A phenylalanine on a helix of human RPUSD3 (mitochondrial mRNA pseudouridine synthase) marks this site, lying against aromatic side chains from the framework and CDR3 of a 123-residue nanobody.

Target sequence: LGVRPVPEDAGFGTEARHQRQPRGSCQRSGPLGDQPFAGLLPKNLSREELVDALRAAVVDRKGPLVTLNKPQGLPVTGKPGELTLFSVLPELSQSLGLREQELQVVRASGKESSGLVLLSSCPQTASRLQKYFTHARRAQRPTATYCAVTDGIPAASEGKIQAALKLEHIDGVNLTVPVKAPSRKDILEGVKKTLSHFRVVATGSGCALVQLQPLTVFSSQLQVHMVLQLCPVLGDHMYSARVGTVLGQRFLLPAENNKPQRQVLDEALLRRLHLTPSQAAQLPLHLHLHRLLLPGTRARDTPVELLAPLPPYFSRTLQCLGLRLQ

Starting nanobody: EVQLVESGGGLVKPGGSLRLSCAASGFLFSNYAAAWFRQAPGKEREFVSAISWTGDYSYARSVKGRFTISRDNAKNSLYLQMNSLRAEDTAVYYCAAELGLKEFYDAHAYDYWGQGTLVTVSS

Predicted complex (target, then binder):
């Protein structure tokens, strides 16, 4: 009777199939000047240039589904007039030969991260998959796996991170702030309990390659979750300053010191990465939506796996630190 | 108790205008993404417009330039000004809200919904 059921733990099992092998040794950040890292979007992109970049970022097409590897720094949504993924979907649809079919966002990595974006030209398919992802999160069944490089090594090799988070406007900046012991009133006023799973895949040079699986949706939750583990994500210029060091021990600083600051890396790490402090202040966030699990086409089919290759700067960092996605 | 109540629907001719309102109670509205969705008979609920908690806002392609979303946090209210209405705008319009949501275009990400208000555009 019955065939293999849908996996209950769709988390960390599949690794590295699309891992880019860095060539040779870690390279100095040579002629890039203060624009340090390969694979980033150019500044001041025109609308047409963005559409061309997104067409080139297509990694898979299956039926109505279009899968992109989104570059770091591209917002999914934003203010009117701002170039965003959402704003250029009509042009992208035309560029992909979908005629007058409108592409809809099913799932996307956020602005600061890179990686998978799932689009659909069929409204029914988009709705079904959005429902699937929401149901999976509410059942605590992970479907999305991010890869991150962290400054610091988590004390446990795997675990869960739970935190009550709120959104604060501090000195003109919108920030995510942890809340201890939230009251019922706090929850009604904008505090949300968040959850992610993590697993350390590799360590080296005081850093870790970590897989992260969010089970809730909240602004910047994975960055803040790693700050709470005292292991900020590399390139986190929003929250990394919340981790201080005294006498070789790391600790959390008060939320009022939460203004975004360029991440500061110790001298040994800078040498290992072949970066000046000026170059390190321009590190892209090393948070990449690497893997999504989709339901199979039939009820008994195994889930379909979508993968996005690591960006070149991410692969360079792994090579410099001696880390492998396994 | 979080409640959302829509009003302002009705019958209007093509080319006409309507203004929808959504009154929110039981929560601090400014911390929520607030959105309008619509559903025509036999179709999936579709995104119309939203305002995020950070002040970002967006419109579905089909309504851009014709509809204007606004909110008044002092009155805990969300509005949709609909101009140049077309027959294809006929639908039940729903107000939705969700705490801290960035992906406001995804109807399945919202836990709080109003009962809807019917807009009919016909000759």
């Amino acid at each position: 009777l019955g065939v293999r059921p849908v996996p209950e733990d769709a988390g960390f099992g599949t690794e590295a199939r699309h891992q880019r092998q860095p060539r040779g040794s870690c390279q100095r950040s040579g002629p890039l000047g203060d624009q340090p890292f390969a694979g980033l979007l150019p500044k001041n992109l025109s609308r047409e240039e963005l559409v061309d970049a997104l067409r080139a970022a297509v990694v898979d097409r299956k039926g109505p589904l279009v899968t992109l590897n989104k570059p770091q720094g591209l917002p999914v949504t934003g203010k009117p007039g701002e170039l965003t993924l959402f704003s250029v979907l009509p042009e992208l649809s035309q560029s992909l030969g979908l005629r007058e079919q409108e592409l809809q966002v099913v799932r996307a990595s956020g602005k600061e991260s890179s990686g998978l974006v799932l689009l659909s030209s069929c409204p029914q398919t988009a709705s079904r998959l959005q429902k699937y992802f929401t149901h999976a999160r509410r059942a605590q069944r992970p479907t999305a796996t991010y890869c991150a490089v962290t400054d610091g090594i988590p004390a446990a090799s795997e675990g869960k991170i739970q935190a009550a988070l709120k959104l604060e406007h501090i000195d003109g900046v919108n920030l995510t702030v942890p809340v201890k012991a939230p009251s019922r009133k706090d929850i009604l006023e904008g505090v949300k309990k968040t959850l992610s799973h993590f697993r350390v895949v590799a360590t080296g040079s005081g850093c870790a390659l970590v897989q992260l699986q969010p089970l809730t949706v909240f602004s910047s939750q994975l960055q803040v979750h790693m700050v709470l583990q005292l292991c900020p994500v590399l390139g986190d210029h929003m929250y990394s300053a919340r981790v201080g060091t005294v006498l070789g021990q790391r600790f959390l600083l008060p939320a009022e010191n939460n203004k975004p600051q360029r991440q500061v890396l110790d001298e040994a790490l800078l040498r290992r990465l072949h970066l000046t402090p000026s170059q390190a202040a321009q590190l892209p966030l090393h948070l990449h939506l690497h893997r999504l699990l989709l339901p199979g086409t039939r009820a008994r089919d195994t889930p379909v796996e979508l993968l996005a290759p690591l960006p070149p700067y991410f692969s360079r960092t792994l090579q410099c630190l001696g880390l492998r996605l396994q | 108790e979080v409640q959302l109540v829509e009003s302002g629907g009705g019958l209007v001719k093509p080319g006409g205008s309507l203004r929808l309102s959504c009154a929110a109670s039981g929560f601090l509205f400014s911390n929520y993404a607030a959105a309008w969705f619509r559903q025509a008979p036999g179709k999936e609920r579709e995104f119309v417009s939203a305002i995020s908690w950070t002040g970002d806002y967006s419109y579905a392609r089909s309504v851009k330039g014709r509809f204007t979303i606004s909110r008044d946090n002092a009155k805990n209210s969300l509005y949709l000004q609909m101009n140049s209405l077309r027959a294809e705008d006929t639908a039940v319009y729903y107000c939705a809200a969700e705490l801290g949501l960035k992906e406001f275009y995804d109807a399945h990400a919202y836990d709080y919904w109003g009962q809807g208000t019917l807009v009919t555009v016909s000759s």

Numbering runs sequentially along each chain and follows no antibody scheme. All structures and effects here are computed, and none has been confirmed by experiment.

Candidate 1 makes the CDR3 mutations His108→Ser and Ala109→Asp in the starting nanobody, and the predicted effect is probably negative. His108 lies against target Ser127, Gln130 and Lys131, and its backbone hydrogen-bonds to Thr134. The smaller serine touches only Gln130 and Thr134, while binder Asp109 merely grazes target Arg137 and Val217. The pose shifts, and binder Phe104 leaves target Thr77. Poorer coverage of the helix may be the cost, though neither mutation is tested alone. The start remains the current lead.

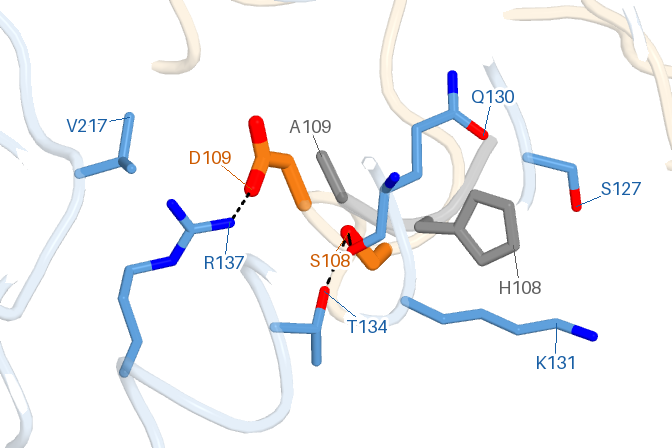
His108→Ser and Ala109→Asp, with old side chains in gray, new ones in orange, and target Ser127, Gln130, Lys131, Thr134, Arg137 and Val217 in blue. In every panel, a dashed line is a polar contact in that particular model; the description keeps to bonds found in a majority of the models.

Candidate 2 pairs Leu28→Thr in CDR1 with Ala109→Glu and is predicted to strengthen binding. Where alanine only brushes target Thr134, glutamate hydrogen-bonds to it and forms a salt bridge with Arg137. Binder Gly100 also gains a backbone hydrogen bond with target Ser219, while Thr28 gives up most of leucine's contact with target Glu189. Glutamate may span a gap too wide for aspartate, but the gain belongs to the pair. Both mutations carry forward.

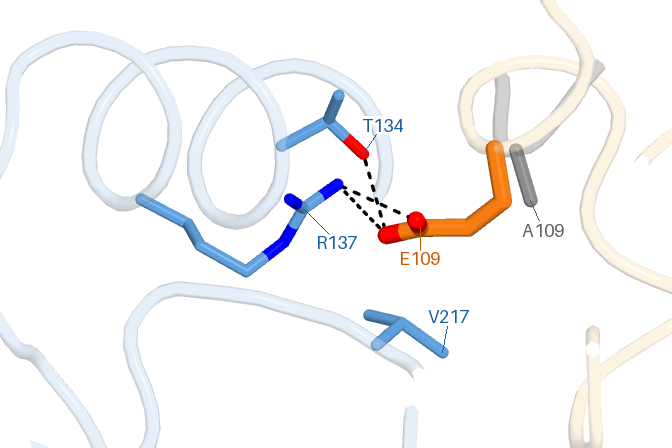
Ala109→Glu beside target Thr134, Arg137 and Val217.

With Lys102→Leu in CDR3, candidate 3 leaves predicted affinity about level. Leucine keeps lysine's contact with target Ser219 but cannot form its salt bridge with Glu112. Elsewhere, binder Leu101 meets target Val217 and binder Phe104 parts from target Thr77. The salt bridge may be worth little, or new contacts may offset its loss. Lys102 stays.

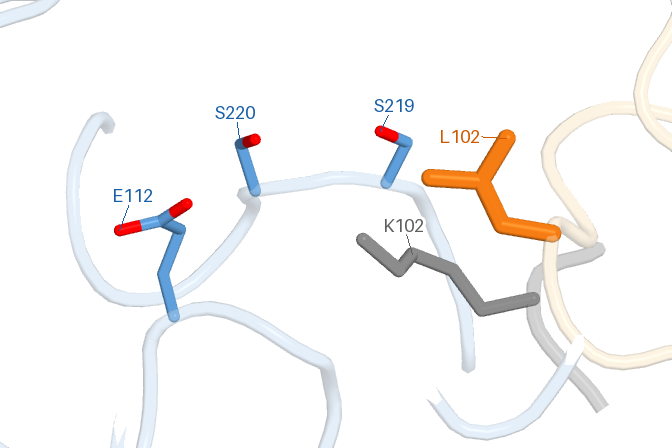
Lys102→Leu near target Glu112, Ser219 and Ser220.

Candidate 4, Thr28→Leu with Asp111→Ala, is strongly disfavored by the calculation. In the current lead, Asp111 of CDR3 forms a salt bridge with target Arg138, which alanine cannot do. The mutant cannot be placed reliably, so its contacts are unknown. Because the starting design accommodates Leu28, the lost charge pair is the likelier cause, although it is not isolated. Neither mutation is kept.

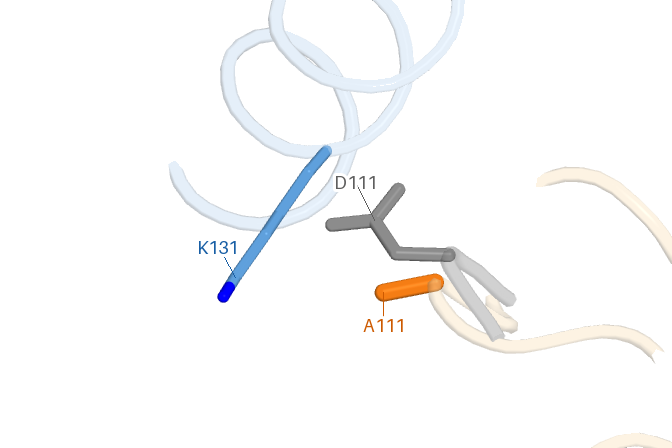
Asp111→Ala with target Lys131, the old binder overlaid on the new pose.

Candidate 5 introduces Lys102→Asp, and predicted affinity rises sharply. The salt bridge with target Glu112 disappears, but aspartate stays against target Ser219 and adds a hydrogen bond to it. Since leucine removes the same positive charge without benefit, the gain plausibly comes from a short hydrogen-bond acceptor suited to this loop serine. Asp102 joins the current lead.

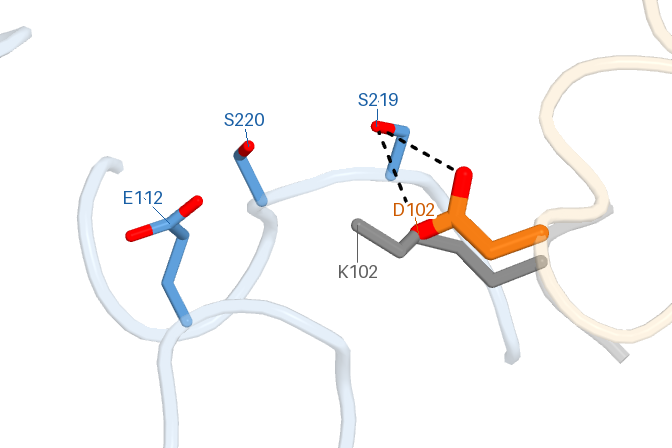
Lys102→Asp with target Glu112, Ser219 and Ser220.

In candidate 6, Ser58→Phe in CDR2, the predicted effect is neutral. Serine skims target Phe86, whereas the ring rests on the target loop at Thr77 and Gly78. Meanwhile binder Tyr57 loses target Pro80 and binder Glu103 loses target Val76, so the added bulk seems to exchange contacts without net profit. The current lead is unchanged.

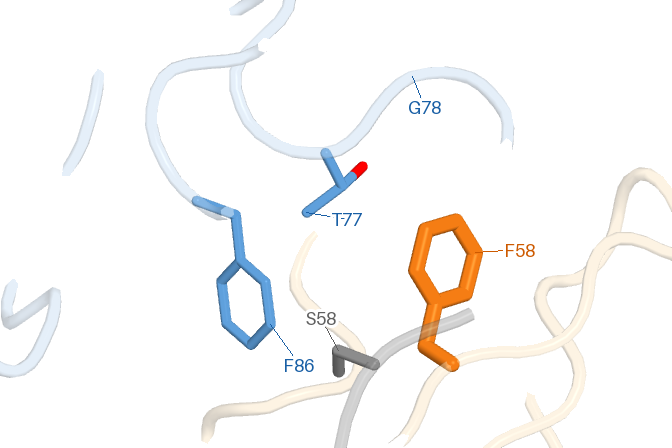
Ser58→Phe among target Thr77, Gly78 and Phe86.

Candidate 7 carries Asp102→His and is predicted to weaken binding. Histidine sits loosely near target Thr77, Val217, Phe218 and Ser219, lacking aspartate's hydrogen bond and close fit to the serine. This supports the idea that the position rewards a well-placed polar bond more than size. Asp102 is retained.

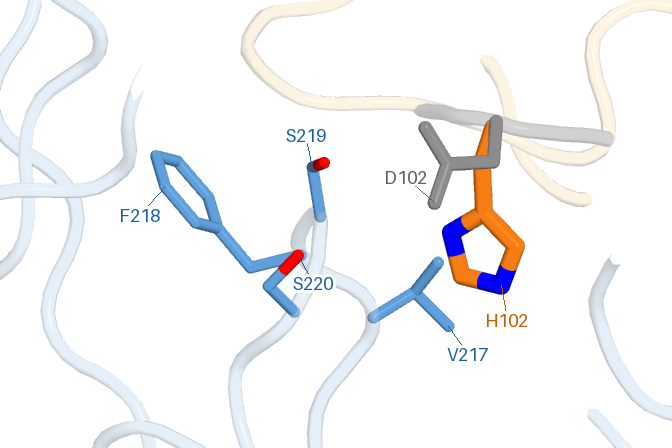
Asp102→His beside target Val217, Phe218, Ser219 and Ser220.

Candidate 8, Ser58→Asp, is favored by the calculation. Aspartate settles against target Phe86, which serine hardly reaches. Binder Tyr57, Tyr59 and Tyr105 gain contacts with target Lys79, Pro80 and Thr77, respectively. A carboxylate is no obvious partner for a phenyl ring, so the benefit may lie in the closer seating of these tyrosines. Asp58 carries forward.

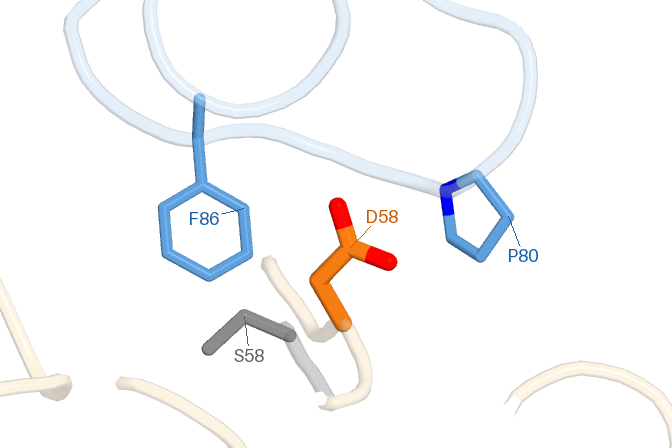
Ser58→Asp near target Pro80 and Phe86.

Candidate 9 places Leu99→Pro in CDR3, and predicted affinity holds steady. Proline retains leucine's contact with target Gly190 but not Phe218. Binder Asn31 and Tyr32 gain hydrogen bonds to the target backbone at Glu189 and Leu188, while binder Glu103 releases target Val76 and Thr77. These changes appear to cancel, and Leu99 stays.

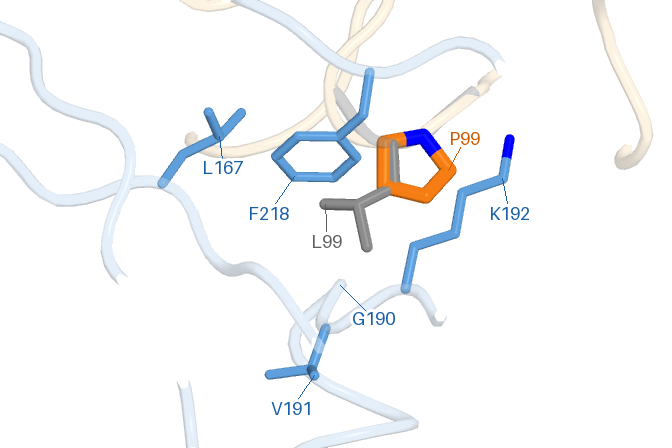
Leu99→Pro with target Leu167, Gly190, Val191, Lys192 and Phe218.

For candidate 10, Tyr57→Ser with Tyr105→Thr, predicted affinity falls steeply. In the current lead, Tyr57 covers target Lys79 and Pro80 and shares a backbone hydrogen bond with Gly78. Binder Tyr105 nestles among target Thr77, Phe86 and Val105. No dependable arrangement emerges for the mutant. Small polar side chains presumably cannot replace so much aromatic surface, but the pair does not reveal which loss matters. Both mutations are dropped.

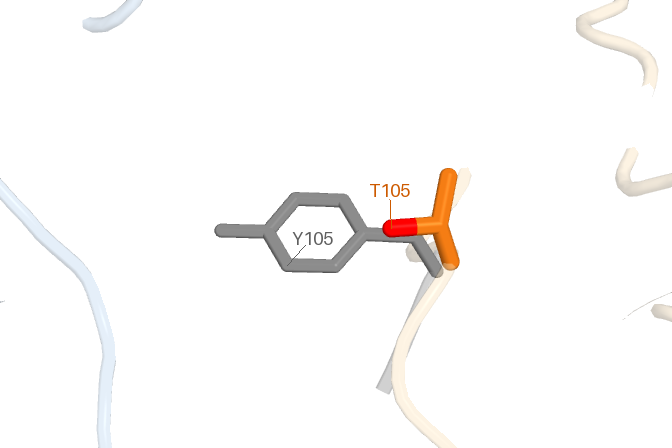
Tyr105→Thr, with the old binder overlaid on the new pose and no target residue close enough to draw.

Candidate 11 makes Tyr105→Trp, with essentially no change in predicted binding. Tryptophan keeps the contacts with target Thr77, Phe86 and Val105, reaches Val76, and hydrogen-bonds to the backbone of target Val105. However, binder Phe47 loses target Phe86 and binder Tyr59 loses target Pro80. The patch seems to accept either aromatic ring, and Tyr105 remains.

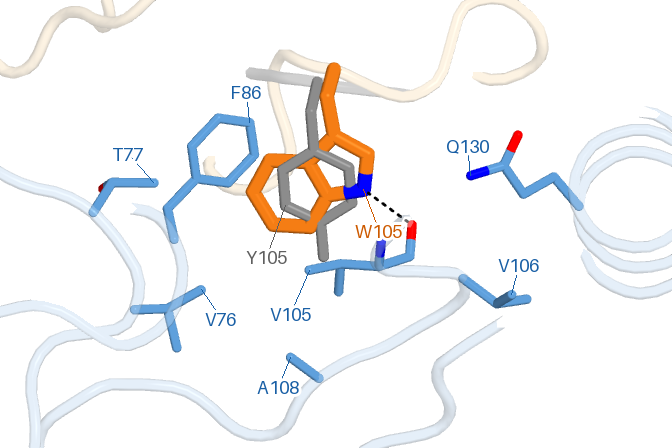
Tyr105→Trp among target residues including Val76, Thr77, Phe86 and Val105.

Candidate 12 combines Asn31→Arg in CDR1 with Tyr57→Thr, and the predicted effect is slightly positive. Asparagine touches target Leu167 and hydrogen-bonds to His169. Arginine instead bonds to the Leu167 backbone and forms a salt bridge with target Glu168, and binder Trp53 and Thr54 gain contacts along the same strand. Thr57 has no lasting target contact, so gains at the strand may just outweigh the lost tyrosine contacts. Tolerance of a small residue here also points toward Tyr105 as the costlier loss in candidate 10. Both mutations enter the current lead.

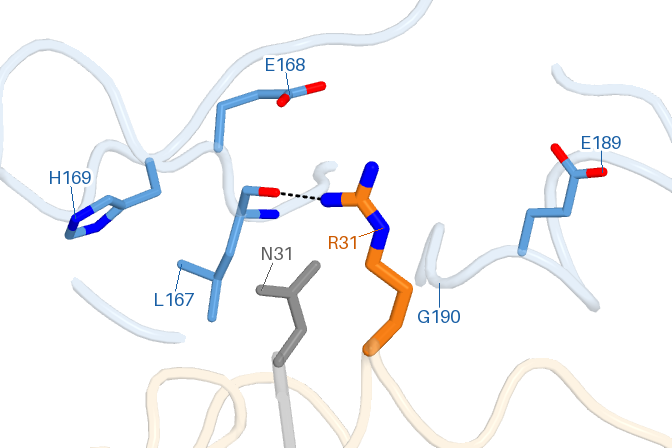
Asn31→Arg beside target Leu167, Glu168, His169, Glu189 and Gly190.

Candidate 13, Trp53→Thr with Thr54→Tyr in CDR2, is predicted to weaken binding greatly. Trp53 spreads across target Leu167, Glu168, His169 and Asn174, whereas threonine there finds no stable partner. Binder Thr54 touches only His169. Its replacement covers Leu167, His169 and Asn174 and hydrogen-bonds to the target backbone, but binder Thr28 loses a hydrogen bond to target Leu188. A ring at the neighboring position apparently cannot substitute for the tryptophan, though the mutations are not separated. Neither is adopted.

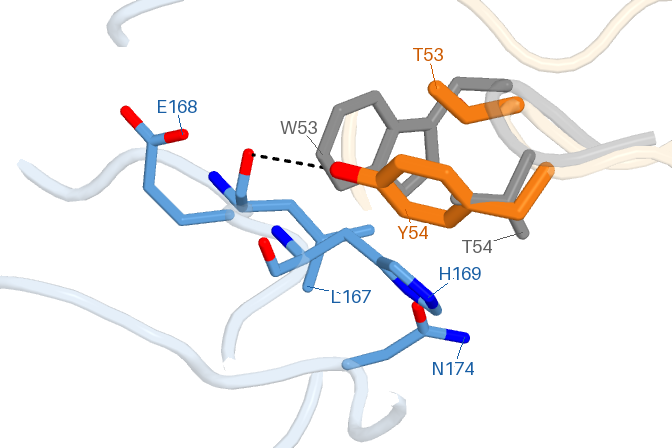
Trp53→Thr and Thr54→Tyr with target Leu167, Glu168, His169 and Asn174.

Candidate 14 brings Phe27→Met to CDR1, and the calculation is indifferent. Both side chains only graze target Leu188, which suggests a peripheral position. Phe27 stays.

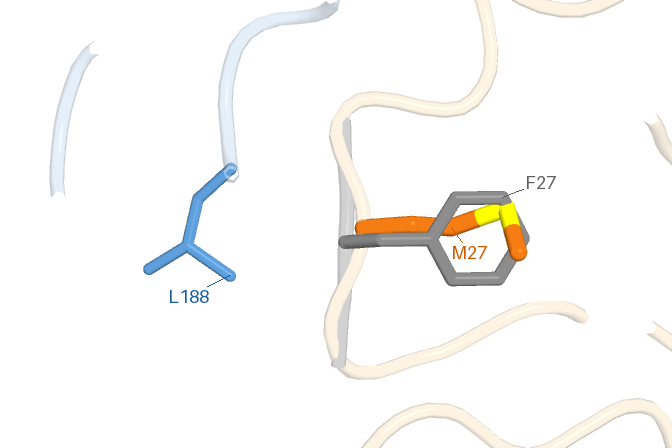
Phe27→Met near target Leu188.

Candidate 15 joins Thr28→Leu with Glu98→Gln, and predicted affinity is about the same. Leucine keeps the backbone hydrogen bond with target Leu188 and trades threonine's side-chain bond for contact with Glu189. Glutamine loses glutamate's salt bridge with target Lys192, lying only loosely near it and Arg138. That bridge may be dispensable, or new hydrogen bonds from binder His108 to target Ser127 may compensate. The current lead stands.

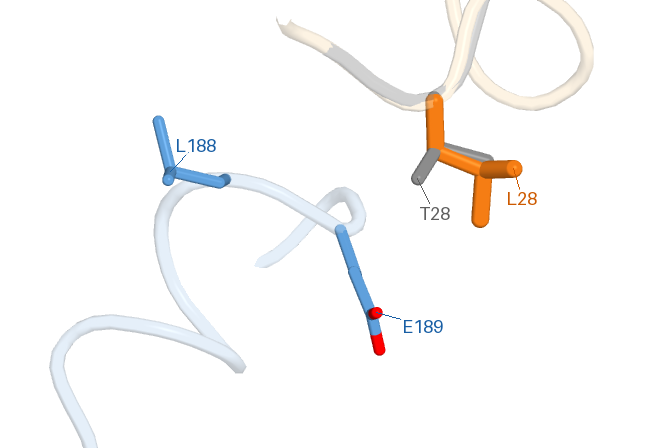
Thr28→Leu beside target Leu188 and Glu189.

The best design overall is candidate 12, which differs from the start by Leu28→Thr, Asn31→Arg, Tyr57→Thr, Ser58→Asp, Lys102→Asp and Ala109→Glu. The calculation favors it by a wide margin over the start and models its interface with confidence.

Final sequence: EVQLVESGGGLVKPGGSLRLSCAASGFTFSRYAAAWFRQAPGKEREFVSAISWTGDTDYARSVKGRFTISRDNAKNSLYLQMNSLRAEDTAVYYCAAELGLDEFYDAHEYDYWGQGTLVTVSS

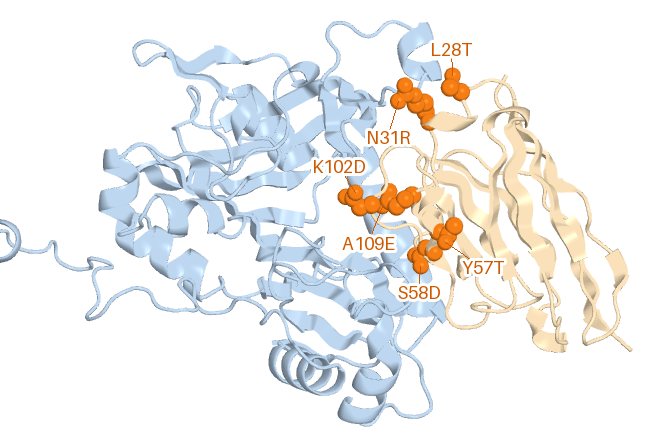
The whole final complex, with the target in pale blue, the binder in pale orange and side chains that differ from the start as orange spheres.

Against this target, the predictions favor a CDR3 with precisely placed acidic side chains. The clearest case is Asp102, hydrogen-bonded to target Ser219 and preferred over lysine, leucine and histidine. Binder Glu109 and Asp111 pair with target Arg137 and Arg138, though their support comes from double mutations. Aspartate is also favored at binder position 58, even without a clear contact of its own in the final model.

The predictions also favor broad rings on the binder: Trp53 across target Leu167 to His169, tyrosine or tryptophan at 105 against target Val105, and probably His108 along the helix bearing target Gln130. Binder Arg31, facing target Glu168, brings a slight predicted gain together with Thr57. Extra bulk at binder positions 58 and 105 earns nothing. The changes to avoid are those found in the most disfavored pairs, chiefly removing the charge of Asp111 or shrinking Trp53 or Tyr105 to a small polar residue.